The target is a chalcone isomerase domain-containing protein from Vibrio.

Target sequence: MDMNKLMVIACLVWISSAANATQPSSNEWRGWATVGEAQLSMLFFDIYQSELLSPSGSYSVEQDVTPHPLALSITYQRDISQKQLLDATVDQWQKLGFNGTDTVLWADTLSTIFPDIEEGHNITYVTNGQQGQFFHADQASSSKLIGVIEDEAFNDAFLSIWLSPNTDYPKLRQGLIGNNR

Starting nanobody, numbered sequentially along the chain: EVQLQASGGGFVQPGGSLRLSCAASGYTSGIKIIGWFRQAPGKEREFVSAILAIYTGDTYYADSVKGRFTISRDNSKNTVYLQMNSLRAEDTATYYCAPRFRPDGSNDLDEFDYWGQGTQVTVSS

This is the structural model for those sequences.
Amino acid sequence: MDMNKLMVIACLVWISSAANATQPSSNEWRGWATVGEAQLSMLFFDIYQSELLSPSGSYSVEQDVTPHPLALSITYQRDISQKQLLDATVDQWQKLGFNGTDTVLWADTLSTIFPDIEEGHNITYVTNGQQGQFFHADQASSSKLIGVIEDEAFNDAFLSIWLSPNTDYPKLRQGLIGNNR
Amino acid sequence: EVQLQASGGGFVQPGGSLRLSCAASGYTSGIKIIGWFRQAPGKEREFVSAILAIYTGDTYYADSVKGRFTISRDNSKNTVYLQMNSLRAEDTATYYCAPRFRPDGSNDLDEFDYWGQGTQVTVSS
Repeated sequence: MDMNKLMVIACLVWISSAANATQPSSNEWRGWATVGEAQLSMLFFDIYQSELLSPSGSYSVEQDVTPHPLALSITYQRDISQKQLLDATVDQWQKLGFNGTDTVLWADTLSTIFPDIEEGHNITYVTNGQQGQFFHADQASSSKLIGVIEDEAFNDAFLSIWLSPNTDYPKLRQGLIGNNR
Repeated sequence: EVQLQASGGGFVQPGGSLRLSCAASGYTSGIKIIGWFRQAPGKEREFVSAILAIYTGDTYYADSVKGRFTISRDNSKNTVYLQMNSLRAEDTATYYCAPRFRPDGSNDLDEFDYWGQGTQVTVSS
């Protein structure tokens, strides 16, 4: 009887695999609380669904439109090329009044990070205020790190597209910051 | 100030075709959507078609015109077209084009701006 237990113990030691623990699919932002959610639609054109996350699910700091840490997760509802993402991003930075030299450098950085997007794909930006990380998922359950941002000014400028009181997306902002009532 | 002017209307027999043009002049920066609308006498203005001026340039059609009408844009001329095929008597209306600047909002049509004079399309046997 005891011989079978010893053989089982040896097999259990073999079964424990370290697996792919470096995969970002279980990273910390997936465990964060939702601050708010919002749909971007332009008339009849559904563009994306979005979610803002923080560790506590709160957003209340007004001296900084991007209180740290935050994650912004966007699931696209249509195909969008890298160029279209970059053009939309630069357009929004210009409308928010960011310095043209900075936005050129930031766009160049994004050109090495952003993919072409297919419908249903996700882009998530996560930041602690000093560093930011871009993740891409071609399916909701698999995220891949696609870029790291070391520029604190970029971090604030990028999230300001959605979170600034002066955003082109005022209804989207209200949903994202949890002010839907 | 931006101005969008519709032109190319006319008299056509049922089953015929027309191409309308929407020429933009003035300050066009910030237009997100260009839409075609129509209004028959005694009726409310109705949506016909729209094209995204940003992102992919996707198009949308009212069910009543889908498969018969095609919206397109010539970016080099700041002009949007509405190709109308297989025209019917119920397509008779004044046609308007109008810009929309606000990217988010309700899905209803309230946020289209300045409407211009429009162009008359008459489909009659």

All structures and outcomes here are computed, so they describe predicted interface quality and have not been tested by experiment.

## Mutant 1

L52->A/N107->Y/L109->F/F112->L ranks far below the starting nanobody, which remains the reference. No reliable binding pose emerges. In the reference, CDR2 residue L52 rests on target M42 and F45, while CDR3 residues N107 and F112 lie against target L43. Shrinking L52 and F112 may remove hydrophobic support, but the four substitutions cannot be judged separately.

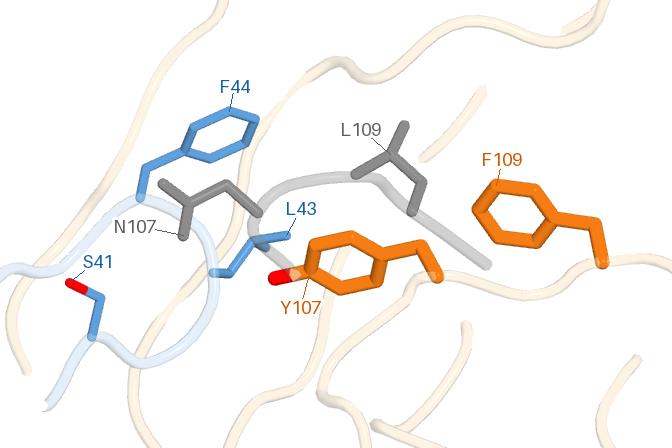
N107->Y and L109->F, overlaid on the reference pose near target S41, L43 and F44, with old side chains gray, new ones orange and target residues blue. Dashes in these pictures mark polar contacts in a single prediction; the description keeps to bonds found in a majority of the models.

## Mutant 2

R102->N/S106->G improves the modelled interface and becomes the reference. Both CDR3 positions start with only marginal contacts, to target P170 and K171 respectively. N102 merely grazes target D168, but G106 forms a backbone-to-backbone hydrogen bond with target L43. Glycine's conformational freedom may let the loop reach this partner, although N102 could also contribute.

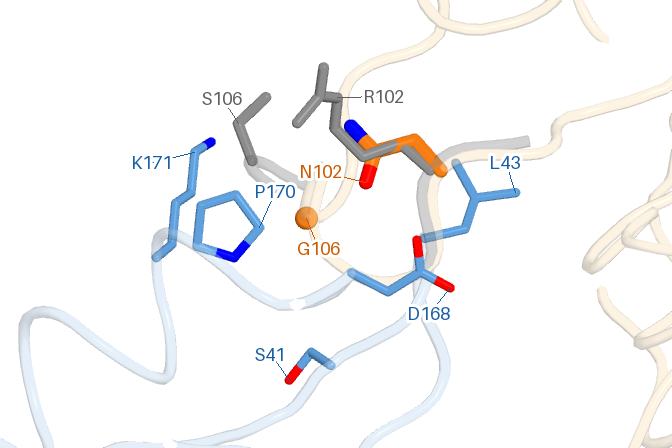
S106->G and R102->N beside target S41, L43, D168, P170 and K171.

## Mutant 3

K32->N/P103->L is strongly disfavored by the calculation and is dropped. In CDR1, N32 exchanges a faint contact with target D168 for a hydrogen bond to target K95. In CDR3, L103 keeps proline's packing against target M42, D168 and Y169 and adds a backbone hydrogen bond to D168. Elsewhere, binder I54 moves from target M42 to A88, and binder D104 leaves target P170. These modest changes do not readily explain so large a decline.

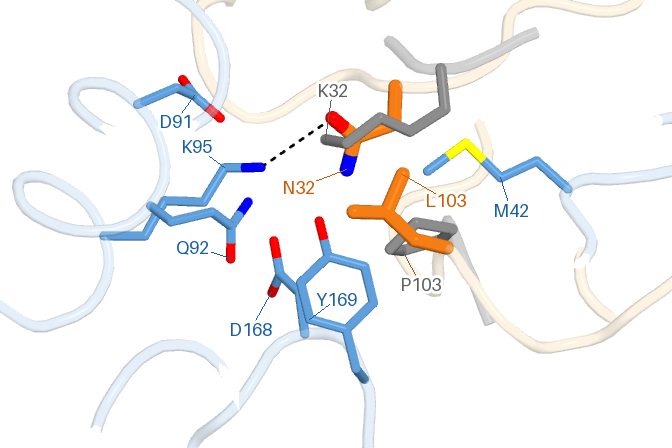
P103->L and K32->N with target M42, K95, D168 and Y169.

## Mutant 4

R100->Y/P103->L scores above the reference and replaces it. Where R100 only brushes target M42 and L43, Y100 settles against L43, and an aromatic ring plausibly suits this nonpolar patch better than a charged group. L103 retains proline's partners. Binder K32, I33 and D104 gain packing on target M42, F45 and L40 respectively, while binder L52 releases M42 and N107 loosens from L43. Since mutant 3 also carries L103, the opposite outcomes trace to binder positions 32 and 100.

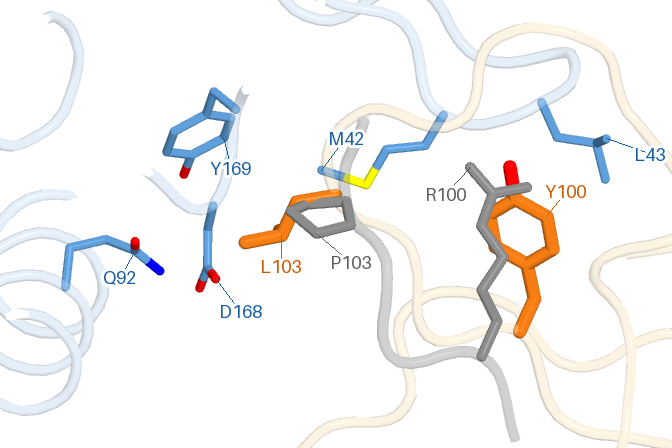
P103->L and R100->Y among target M42, L43, D168 and Y169.

## Mutant 5

D104->S/N107->R is expected to reduce affinity and is not kept. Binder D104 packs against target L40, Y169, P170 and K171 and hydrogen-bonds to the backbone of K171 and L172, whereas serine hardly reaches K171. Binder L103 also loses target D168 and Y169. R107 gains hydrogen bonds to target S41 and the L43 backbone, plus a salt bridge to target D46. These additions apparently cannot replace a carboxylate anchored to backbone amides.

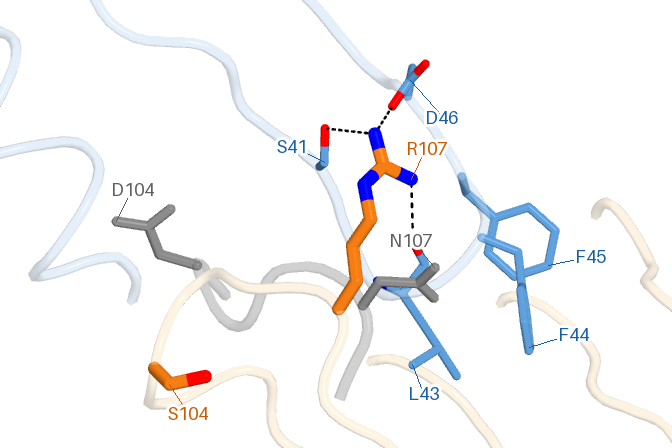
D104->S and N107->R near target S41, L43, F44 and D46, with the reference binder overlaid on the new pose.

## Mutant 6

With L103->Y/N107->L, the modelled interface deteriorates sharply, so the reference stands. Both new side chains add contacts: Y103 reaches target P170 and hydrogen-bonds to the Y169 backbone, and L107 packs against target L43 and F44. However, binder D104 loses its packing on target L40, Y169 and P170. The bulky tyrosine may crowd its neighbor out of place, so a residue can gain contacts at the expense of the loop around it.

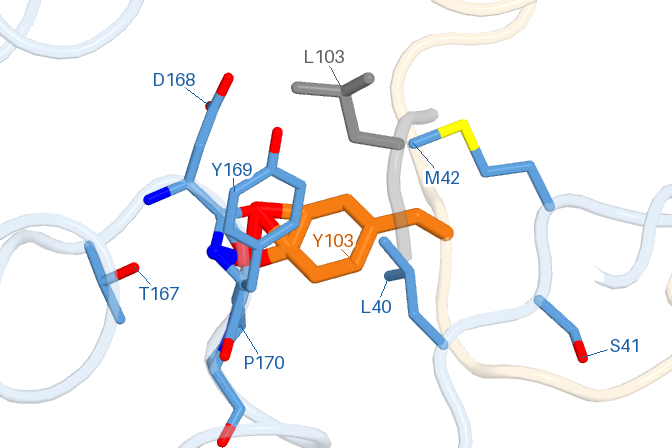
L103->Y with target L40, M42, D168, Y169 and P170.

## Mutant 7

Y55->F/L103->P ranks lower than the reference and is set aside. Without the hydroxyl, CDR2 residue F55 keeps target I47 and I80 but no longer packs against R78 or Q84, although its backbone hydrogen-bonds to Q84. P103 holds target D168 and Y169 but misses M42, and binder D104 loses target L40. Both smaller side chains cover less surface, and either could account for the decline.

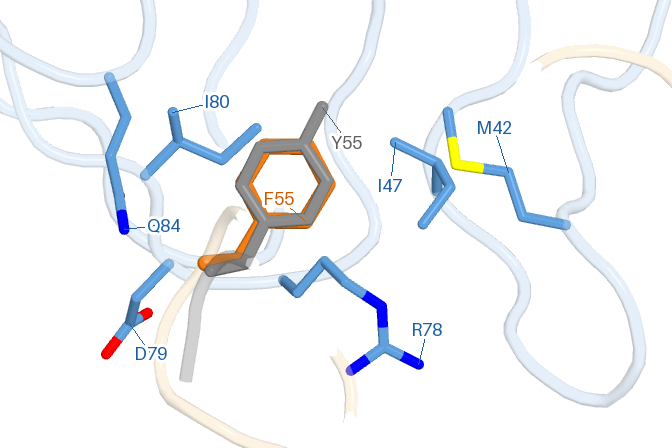
Y55->F beside target I47, R78, I80 and Q84.

## Mutant 8

L52->F/Y100->K/N107->D/L109->T scores far below the reference and is discarded. The pose shifts, and F52 lies on target M42 instead of F45. K100 loses tyrosine's hold on target L43, and T109 loses leucine's hold on L43 and F44, although D107 contacts F44. Binder I33 also leaves target M42 and F45. New polar interactions, from binder K32 to target D168 and binder Y55 to target Q92, seem poor compensation for uncovering this hydrophobic stretch.

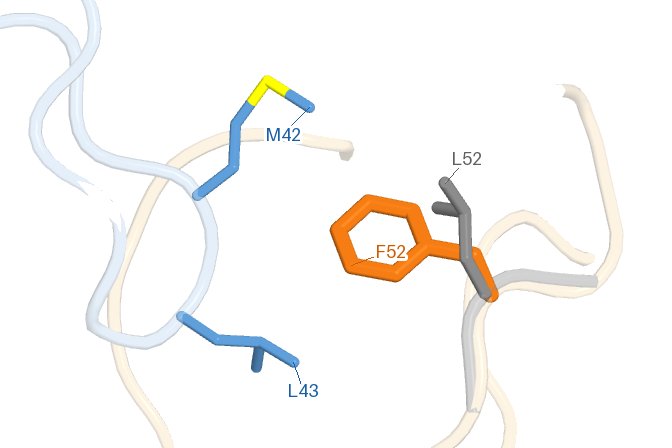
L52->F near target M42 and L43, with the reference binder overlaid on the new pose.

## Mutant 9

G30->R/K32->V/I33->V/N107->P is favored by the calculation and is carried forward as the reference. In CDR1, R30 makes no lasting contact, V32 covers target M42 without lysine's charge, and V33 keeps target L43 and F45 while giving up M42. In CDR3, P107 rests on target F44, which asparagine only skims.

Binder Y100 and G105 now hydrogen-bond to the backbone of target L43, while binder G106 loses its bond and L109 its packing there. Smaller CDR1 side chains and a stiffening proline may seat CDR3 better, but no substitution is tested alone.

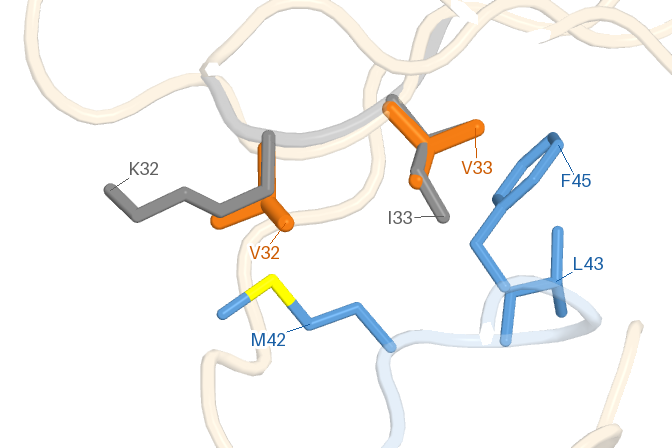
I33->V and K32->V against target M42, L43 and F45.

## Mutant 10

I51->L/L52->N/Y55->D/L103->K falls far below the reference, which is retained. The model gives no dependable pose. In the reference, binder I51 scarcely meets the target, but L52, Y55 and L103 all pack around target M42, with Y55 extending to I47, R78, I80 and Q84. Making these side chains polar or charged probably strips away much of the hydrophobic center of the interface.

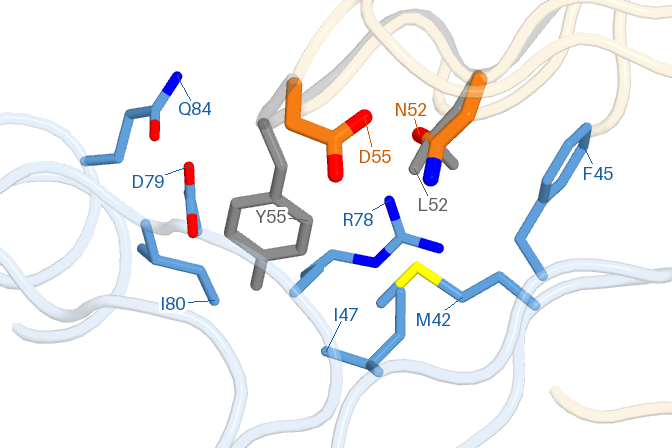
Y55->D and L52->N, overlaid on the reference pose near target M42, F45, I47, R78 and I80.

## Mutant 11

V33->I/T56->S/L103->P/G106->S is expected to reduce affinity greatly and is not adopted. I33 regains target M42 and S106 hydrogen-bonds to target K171, but P103 loses M42. In CDR2, S56 lacks threonine's hydrogen bond to target R78 and its packing on D79. The bonds from binder Y100 and G105 to the target L43 backbone also disappear. Three substitutions restore starting residues, which may undo the seating of CDR3.

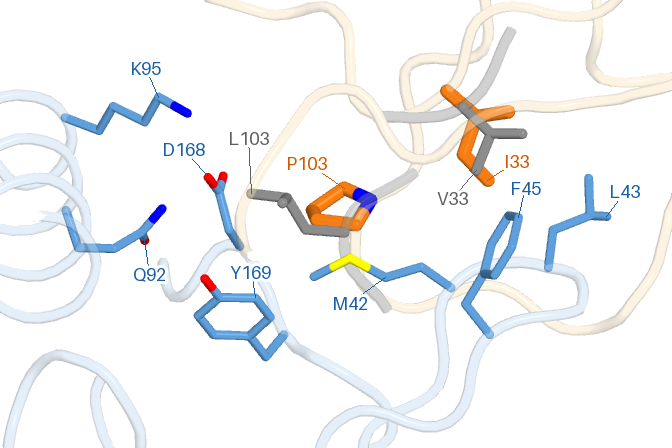
L103->P and V33->I with target M42, L43, F45, D168 and Y169.

## Mutant 12

The calculation heavily disfavors I51->L/L52->V/Y55->P/D108->G, and the reference is unchanged. No credible pose is found. Binder I51 and D108 are peripheral in the reference, so positions 52 and 55 are the likelier causes. Valine shortens the reach toward target M42 and F45, while proline removes the aromatic ring and constrains a backbone that bonds to target Q84. Staying nonpolar is apparently not enough without the appropriate size and shape.

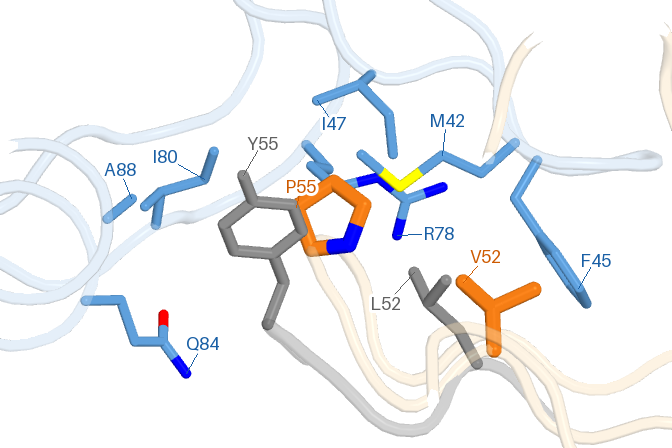
Y55->P and L52->V, overlaid on the reference pose near target M42, F45, I47, I80 and Q84.

## Mutant 13

Under T56->V/Y100->F/D104->N/L109->V, the modelled interface deteriorates markedly, and the mutant is rejected. V56 and F100 lack the hydroxyls that bond to target R78 and the L43 backbone. N104 keeps only target P170, losing the backbone bonds to K171 and L172, and V109 no longer reaches target F44. The pose shifts, bringing binder R30 into a salt bridge with target D91. Substitutions that look conservative can thus remove the very atoms that appear to position the binder.

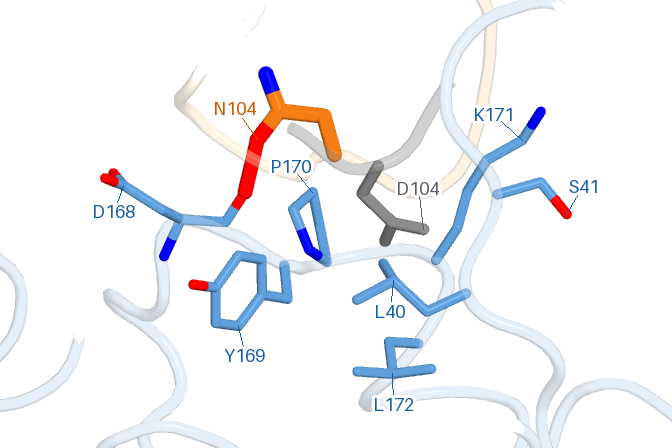
D104->N beside target L40, Y169, P170, K171 and L172.

## Mutant 14

Y100->F/L103->V ranks much lower than the reference and is not retained. F100 still packs against target L43 but cannot hydrogen-bond to its backbone, and the shorter V103 keeps target M42 and Y169 but misses D168. Binder G105 also loses its bond to target L43, and binder D104 its contact with target L40. Together with mutant 13, this suggests that the Y100 hydroxyl helps organize CDR3, although neither mutant isolates it.

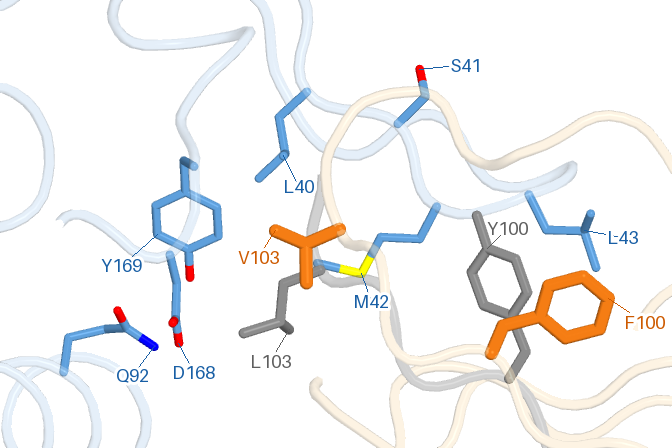
L103->V and Y100->F among target M42, L43, D168 and Y169.

## Mutant 15

V32->S/V33->I scores far below the reference, which stays in place. S32 makes only glancing contact with target M42, while I33 reaches it. As in mutant 11, the return of isoleucine coincides with binder Y100 losing its bond to the target L43 backbone and binder Y55 losing its packing on target Q84. The extra carbon may disturb the neighboring loops, and serine may be too small and polar to cover methionine.

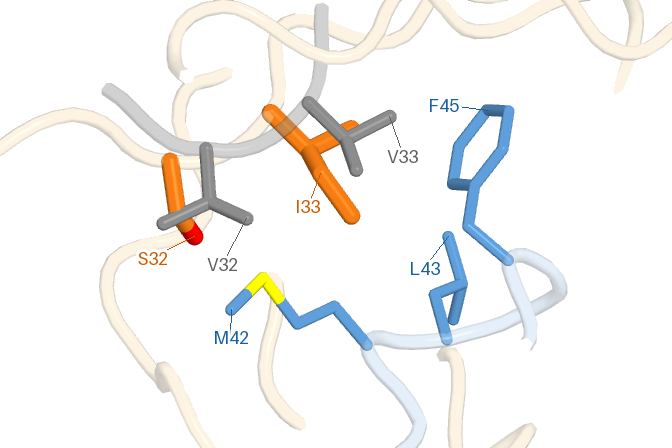
V33->I and V32->S against target M42, L43 and F45.

## Mutant 16

A50->R/D108->T is strongly disfavored by the calculation and is also dropped. It yields no trustworthy pose. In the reference, CDR2 residue A50 sits directly against target F45, whereas binder D108 only brushes target L43. A long, charged arginine probably cannot fit where a methyl group meets the ring, making it the more likely cause.

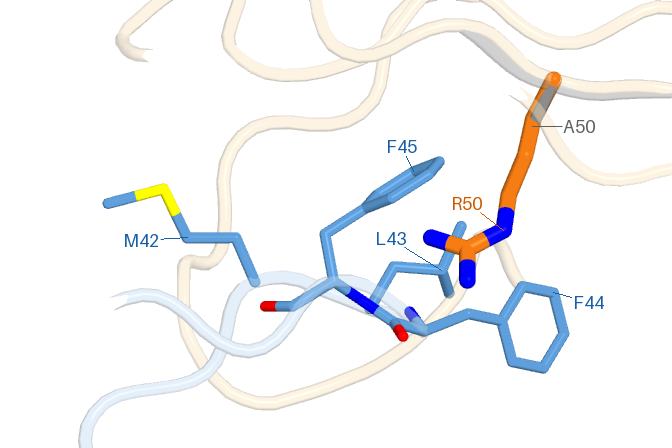
A50->R, overlaid on the reference pose near target M42, L43, F44 and F45.

## What the target asks of a binder

Mutant 9 is the best design overall, ranking far above the starting nanobody with a confidently predicted interface. It carries G30->R/K32->V/I33->V/R100->Y/R102->N/P103->L/S106->G/N107->P.

Final sequence: EVQLQASGGGFVQPGGSLRLSCAASGYTSRIVVIGWFRQAPGKEREFVSAILAIYTGDTYYADSVKGRFTISRDNSKNTVYLQMNSLRAEDTATYYCAPYFNLDGGPDLDEFDYWGQGTQVTVSS

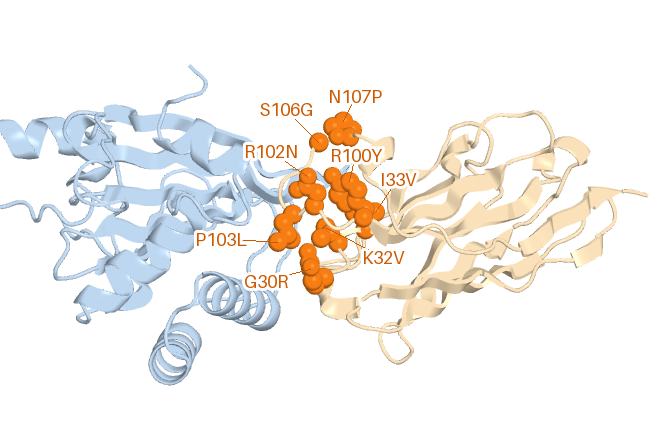
The final complex, with the target pale blue, the binder pale orange and side chains that differ from the start shown as orange spheres.

The predictions favor close-fitting hydrophobic cover for target M42, L43, F44 and F45. Binder V32, L52, I54 and L103 surround M42, while V33, Y100 and F112 meet L43. Framework F47 and Y60 join P107 and L109 on target F44, and the small A50 leaves room for target F45. Binder Y55 extends the cover to target I47 and I80.

Around this center, the calculation prefers precisely placed polar groups: an aspartate at binder 104 for the target K171 and L172 backbone, a tyrosine hydroxyl at 100 and the G105 backbone for target L43, and T56 and D58 for target R78. Glycine at binder 106 and proline at 107 may support the required loop shape.

Since all substitutions come in groups, individual preferences remain inferences. The predictions argue against adding charge at the hydrophobic center, shrinking binder L52 or Y55, enlarging positions 33, 50 or 103, and giving up the D104 anchor for new contacts elsewhere.